Mutations in a nanobody directed at HypA

The target was the hydrogenase maturation factor HypA from Methylococcaceae.

Target sequence: MHELSLCQGILDTLETESRKQNFHRVRSVQLEIGALSGVDEEALRFGWEAVSPATLAAGSVLDIVRIPGSAWCFDCQDTVQVEQYYDPCPRCQGHKLQVNGGEQLKIKQLEVE

Starting nanobody, numbered sequentially along the chain: QVQLVESGGGLVQPGGSLRLSCVDSRSTFSINHANWYRQAPGKERELVAALSSDGRANYADSVKGRFTISRDNAKNTVYLQMRDLKPEDTAVYYCNLDLRGDFLPDPWGQGTQVTVSS

Modelled complex:
Amino acid sequence: MHELSLCQGILDTLETESRKQNFHRVRSVQLEIGALSGVDEEALRFGWEAVSPATLAAGSVLDIVRIPGSAWCFDCQDTVQVEQYYDPCPRCQGHKLQVNGGEQLKIKQLEVE
Amino acid sequence: QVQLVESGGGLVQPGGSLRLSCVDSRSTFSINHANWYRQAPGKERELVAALSSDGRANYADSVKGRFTISRDNAKNTVYLQMRDLKPEDTAVYYCNLDLRGDFLPDPWGQGTQVTVSS
């Protein structure tokens, strides 16, 4: 249950941030979900509905922005889009790539009280 | 909230060496990927060295054989060992760490200046 564990991790992060920034309720959470993260958006939304009741995030809106996978190509000296971890560079077909985006789920923005 | 600190830059003569360090002094997250970028005046930021989670390192052709990226997991620190420095290596160097399990965005640090002059 990968997405449920992610939801719990997000809630833990929100609890920590609430104490640091002195807020008590979360109205919305904007998340960036990377294409390379392996995160299923529908499963994540389902998990959020399951874990958020009776927390500071109860009734919160989950706003999801999808981020494409990206990698720096050392041969092209530019960032290219990638769909999978070991894809060759779509411009030069080389494999000297360092993934630099779209790997993880991140909290982009919060609306709080 | 800035947690990422680059250090080790300075003024050096051509052929010299410097070791840059990058540490997140307040983070308990483990490093997944580590990258060193540089940006010279009037130029776009470029990735010069990268260390992936499996330990594989990649380098820009311009620094290959002269720069070595490494990490010390016990100190949560990433290094860039630079040897045989050239004037064209003059730039502000920025570290970028991808931390496993950190849901908060990481800002760019202020970087560390490397100046190679004859």

Nothing was measured in a laboratory: the structures were predicted, and each effect was judged by computation.

The first candidate, D102S+L104K, gave a large predicted loss. In the parent sequence, both binder residues made backbone hydrogen bonds to target Lys106, and Leu104 lay against target Thr13 and Glu17. The candidate had no reliable pose, and losing the leucine's nonpolar packing was only one possible cause.

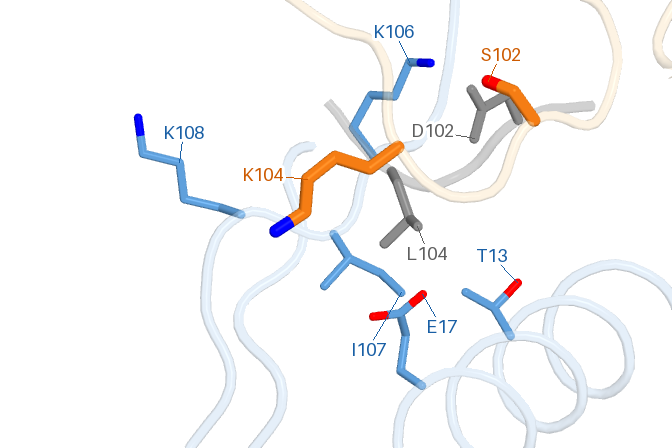
D102S+L104K is overlaid on the parent pose near target Thr13, Glu17 and Lys106, with old side chains gray, new ones orange and target residues blue. Dashes in these pictures mark polar contacts in a single prediction; some don't hold up in repeat predictions, and the text doesn't count them.

With Y59L+F103E, computed binding went down sharply. Binder Tyr59 had only grazed target Phe74, but Phe103, in CDR3, had nestled among target Leu6, Gly9, Ile10, Leu105 and Ile107. No dependable complex emerged, plausibly because a carboxylate is costly to bury in such a nonpolar patch.

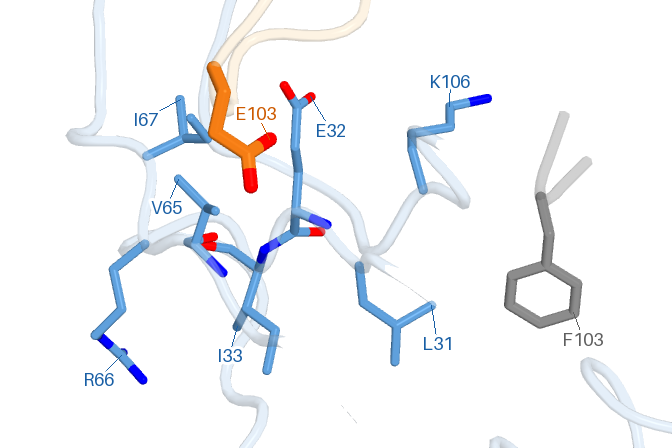
F103E is overlaid on the parent pose, with target Leu31, Ile33, Val65 and Ile67 drawn.

D102P+P105S was predicted to impair binding severely. Binder Asp102 had made a backbone hydrogen bond to target Lys106, while binder Pro105 had brushed target Ile107. The candidate could not be placed with confidence. Proline restricts the backbone, so adding one and removing another may have reshaped CDR3.

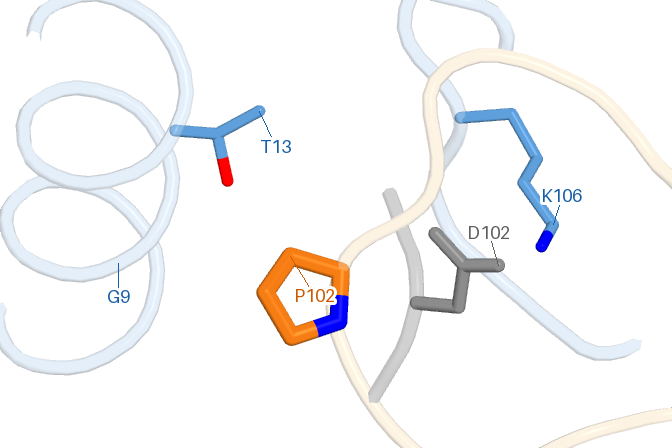
D102P is overlaid on the parent pose beside target Gly9, Thr13 and Lys106.

N58M+F103L brought a predicted gain and became the parent sequence. In the binder's CDR2, Asn58 had rested on target Phe74 alone, whereas the longer, nonpolar methionine also reached Lys96, Leu97 and Gln98. Binder Leu103 gave up target Leu6 and Gly9 but kept Ile10, Leu105 and Ile107, including the main-chain hydrogen bond with Ile107. Elsewhere, binder Ala34 and Leu51 gained backbone hydrogen bonds to target Gln98, binder Arg56 bonded to the backbone of target His95, and binder Asp61 lost its salt bridge with target Lys96. Neither mutation could be credited alone.

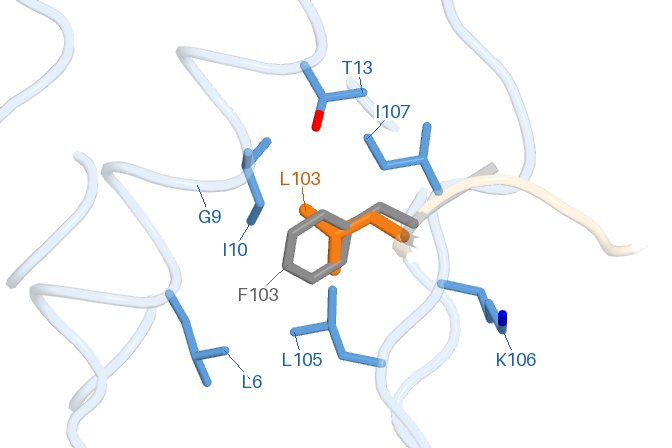
F103L is shown among target Leu6, Ile10, Leu105 and Ile107.

The predicted effect of D54Y was negative. Binder Asp54, in CDR2, had scarcely reached target Tyr86, and the new tyrosine packed against it. This added contact did not explain the loss.

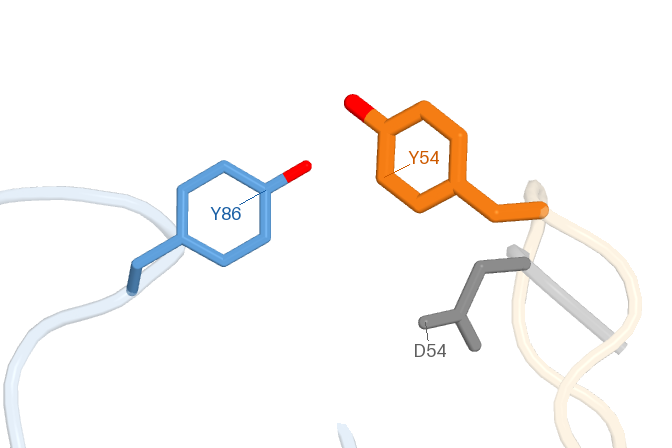
D54Y is shown beside target Tyr86.

A50N produced a large predicted loss. Binder Ala50, in CDR2, had fitted against target Phe74 and Gln98, and asparagine left no trustworthy pose. A site suited to a methyl group probably lacked room for an amide.

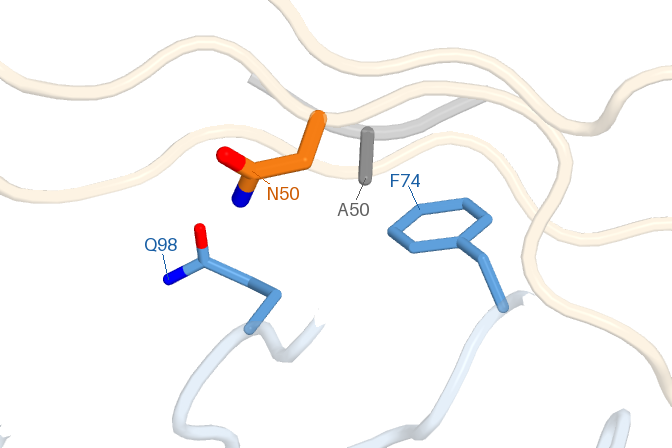
A50N is shown with target Phe74 and Gln98.

A34V+D102Q left computed binding about the same, and the parent sequence was retained. Binder positions 34 and 102 kept their hydrogen bonds to target Gln98 and Lys106, respectively, although a few polar contacts elsewhere disappeared. Both retained bonds used the backbone, which may explain why new side chains were tolerated.

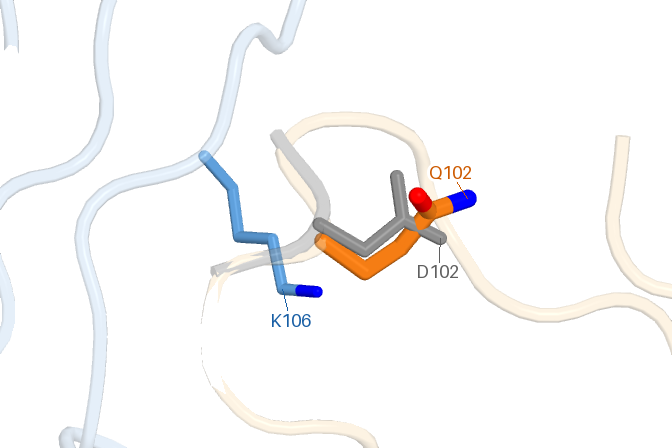
D102Q is shown beside target Lys106.

For A50Y, computed binding went down steeply. A bulky ring replaced the binder methyl group next to target Phe74 and Gln98, and no reliable pose was found. Together with A50N, this suggested a tight size limit.

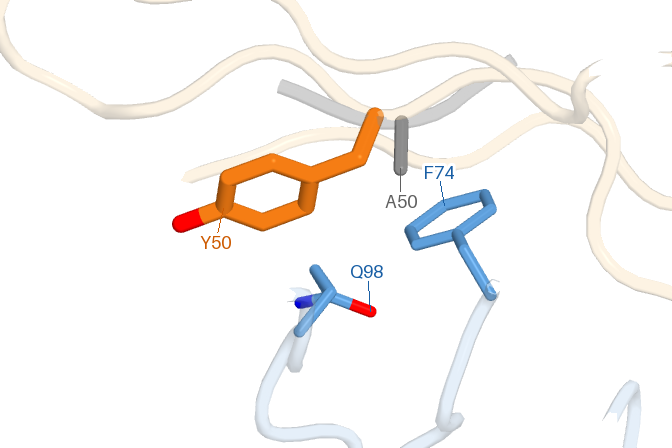
A50Y is shown with target Phe74 and Gln98.

G101I+L103I had a strongly negative predicted effect. Binder Gly101 had made a backbone hydrogen bond to target Gln104, and binder Leu103 had occupied the nonpolar patch. The candidate's placement was uncertain. Two beta-branched residues may have hindered the CDR3 conformation that supported those contacts.

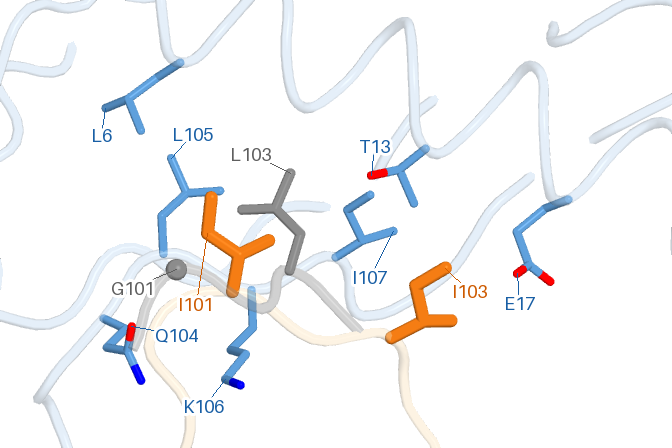
G101I+L103I is overlaid on the parent pose near target Gln104, Leu105 and Ile107.

N32D+L103I was predicted to impair binding. Binder Ile103 kept the leucine's contacts and added target Thr13. In CDR1, Asp32 put a negative charge near target Glu103, which the neutral asparagine had only skimmed. Repulsion was a plausible cause, though a cost from isoleucine could not be excluded.

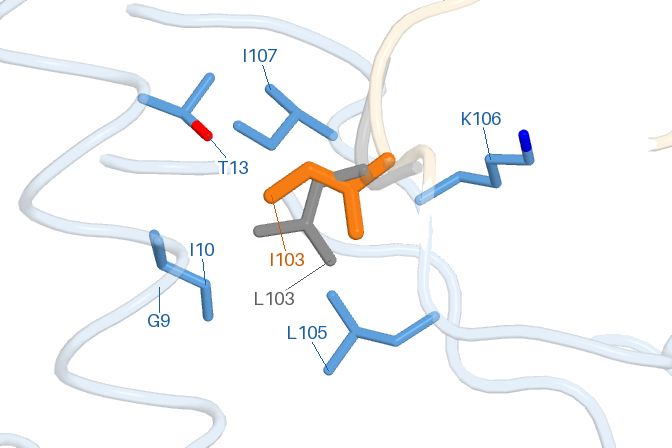
L103I is shown among target Ile10, Thr13, Leu105 and Ile107.

With D98N+D102Y, computed binding went up, and both CDR3 mutations were carried forward. Binder Asp98 had hydrogen-bonded to target Gln104 but sat near the like charge of target Glu103; asparagine touched both only lightly. Binder Tyr102 preserved the backbone bond to target Lys106. Relief of repulsion may have helped, but the two contributions were not separated.

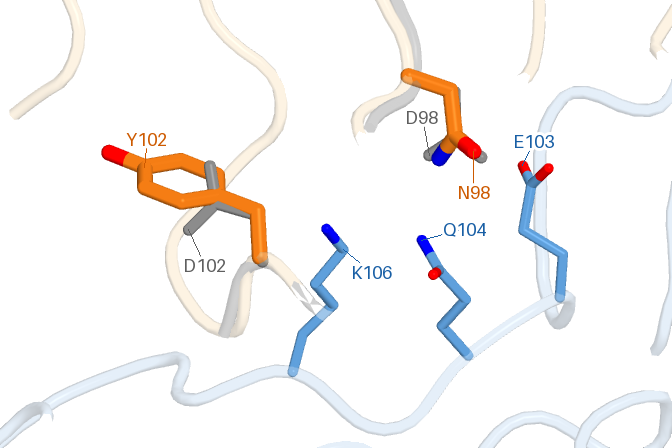
D98N+D102Y is shown with target Glu103, Gln104 and Lys106.

P105W+D106Y led to a large predicted loss. Binder Pro105 and Asp106 had made only glancing contact with target Ile107 and Gln104, respectively, so their contacts did not account for the absence of a reliable pose. Two large aromatics may have disturbed the loop's shape.

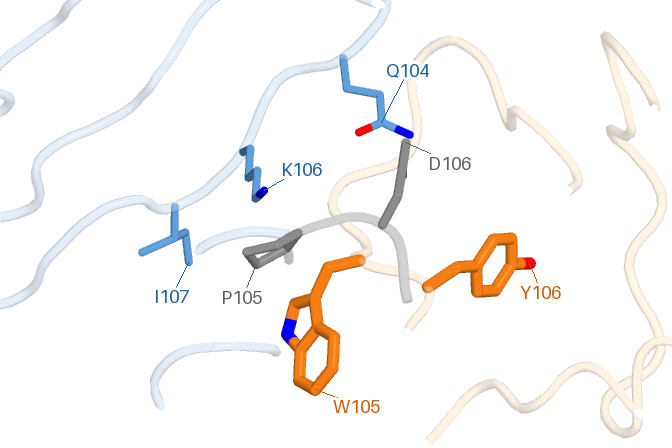
P105W+D106Y is shown near target Gln104, Lys106 and Ile107.

The predicted effect of Y59R+L103Q was negative. Binder position 59 remained at the fringe of target Phe74. Binder Gln103 left the nonpolar patch for target Met1, Ser37 and Val39, hydrogen-bonding to the Ser37 backbone, and its main-chain pairing shifted from target Ile107 to Leu105. The polar amide seemed a poor substitute for leucine as an anchor.

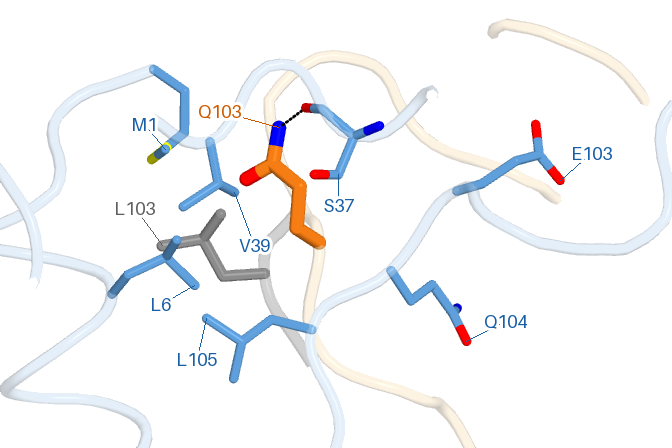
L103Q is shown near target Met1, Ser37, Val39 and Leu105, with the parent binder overlaid on the new pose.

L103N+P105T gave a predicted loss. Binder Asn103 lost both the nonpolar packing and the main-chain bond with target Ile107, merely brushing target Gln104 and Leu105. Binder Thr105 found no lasting partner. Asparagine was probably too polar for the patch, although removing the proline may also have mattered.

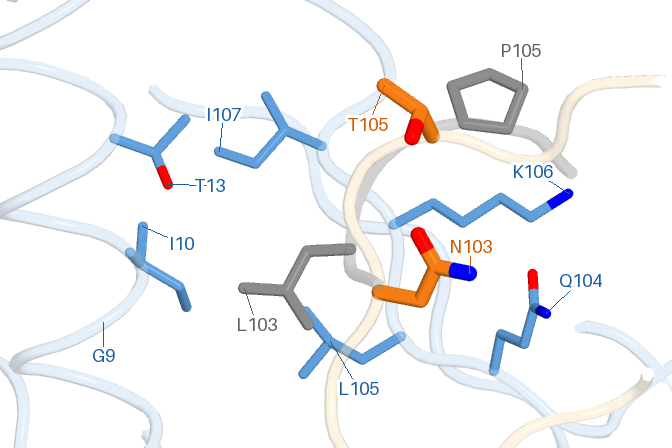
L103N+P105T is shown with target Ile10, Gln104, Leu105 and Ile107.

L51Y+L99T was predicted to impair binding greatly. Binder Tyr51 lost the leucine's backbone hydrogen bond to target Gln98, and binder His33 lost its bond to the same residue. Binder position 99 gave up a faint contact with target Gln104. The larger ring may have displaced CDR2 and loosened the network around target Gln98.

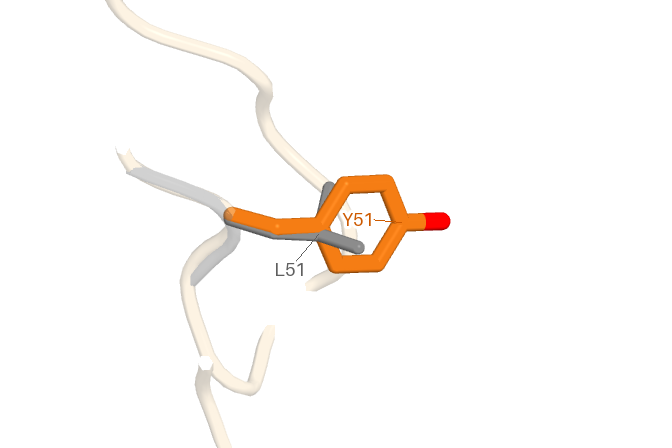
L51Y is shown with the parent binder overlaid on the new pose and no target residue close enough to draw.

H33R+N98E had an essentially neutral predicted effect and was not kept. Binder His33, in CDR1, had hydrogen-bonded to target Gln98 and Glu103; arginine instead leaned on target Val99 and formed a salt bridge with Glu103. Binder Glu98 bonded to target Gln104 but returned a negative charge to the vicinity of Glu103. Attraction and repulsion may have cancelled.

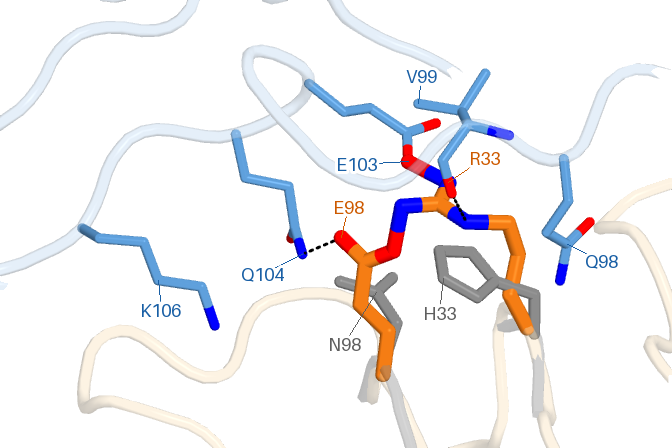
H33R+N98E is shown with target Gln98, Val99, Glu103 and Gln104.

With S52P+Y102L, computed binding went far down. Binder Leu102 traded the backbone bond to target Lys106 for packing against target Gly9 and Leu105. Binder position 52 still hardly met target Gln98, but nearby binder Leu51 and Arg56 lost their bonds to target Gln98 and His95. Proline may have distorted CDR2, though either mutation could have contributed.

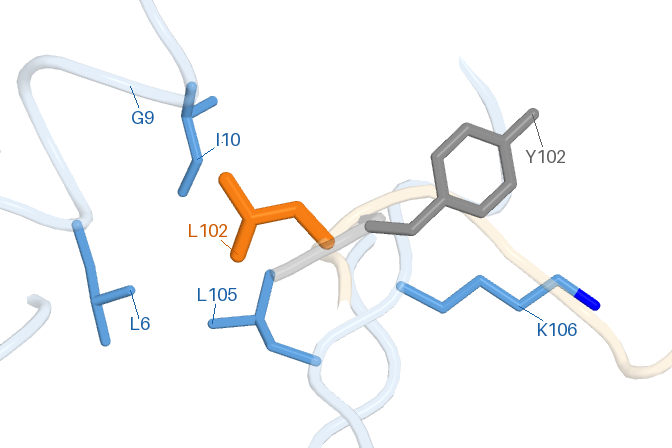
Y102L is shown near target Gly9, Leu105 and Lys106.

M58G caused a large predicted loss. Binder Met58 had spanned target Phe74, Lys96, Leu97 and Gln98, whereas glycine kept only a trace of contact with Phe74. The hydrogen bonds from binder Ala34 and Arg56 also vanished. This single mutation suggested that methionine both covered the surface and steadied the surrounding polar contacts.

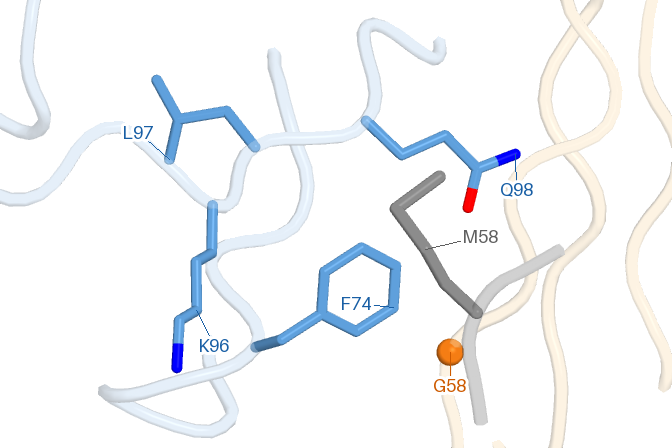
M58G is shown with target Phe74, Lys96, Leu97 and Gln98.

H33L was predicted to improve binding and was kept. Binder Leu33 gave up the histidine's hydrogen bonds to target Gln98 and Glu103 and settled against target Val99. Binder Asn98 now packed against and hydrogen-bonded to target Glu103, and binder Leu99 gained a backbone bond to target Gln104. Leucine apparently suited the nonpolar valine while letting CDR3 take over polar contacts.

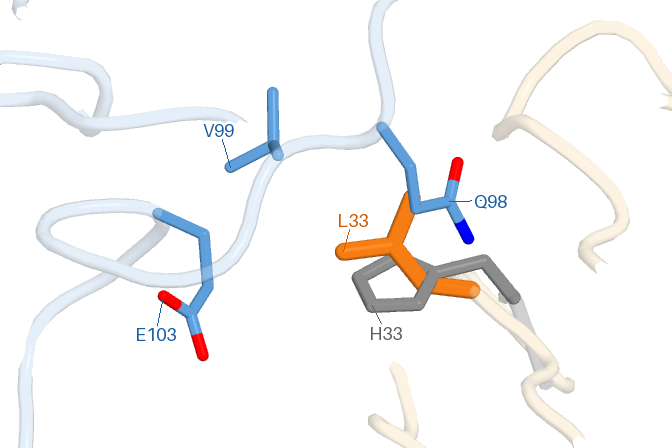
H33L is shown with target Gln98, Val99 and Glu103.

The best design, H33L+N58M+D98N+D102Y+F103L, had a confidently modelled interface and a large predicted gain over the starting nanobody.

Final sequence: QVQLVESGGGLVQPGGSLRLSCVDSRSTFSINLANWYRQAPGKERELVAALSSDGRAMYADSVKGRFTISRDNAKNTVYLQMRDLKPEDTAVYYCNLNLRGYLLPDPWGQGTQVTVSS

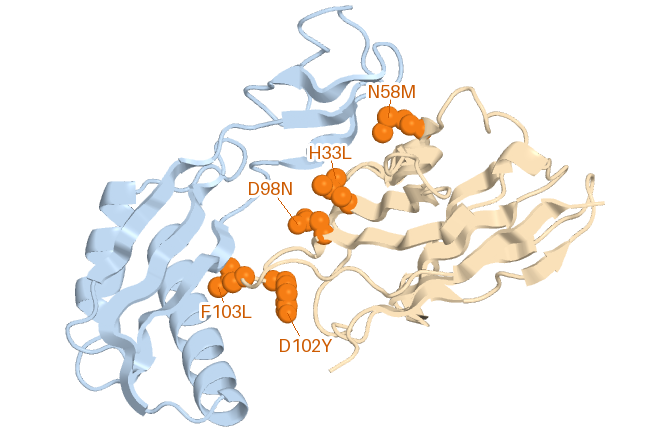
The final complex is shown with the target pale blue, the binder pale orange and the side chains that differ from the start as orange spheres.

The predictions favored a binder that held two regions of HypA. At one, binder position 103 called for a nonpolar side chain, leucine in the best design, against target Ile10, Leu105 and Ile107, with binder Leu104 alongside on target Thr13 and Glu17. The CDR3 backbone bonded to target Gln104, Lys106 and Ile107, and binder position 102 accepted aspartate, glutamine or tyrosine. At the other region, around target Phe74 and Gln98, the favored binder residues were a long, nonpolar Met58 and a small Ala50, supported by hydrogen bonds from Ala34, Asn35 and Leu51. Between these regions, the best combination put binder Leu33 on target Val99 and a neutral binder Asn98 beside target Glu103.

The predictions disfavored enlarging binder position 50, removing the side chain at 58 or placing tyrosine at 54. On the less certain evidence of paired mutations, they also argued against polar residues at binder position 103, uncompensated negative charge near target Glu103, and proline or glycine exchanges likely to reshape CDR2 or CDR3.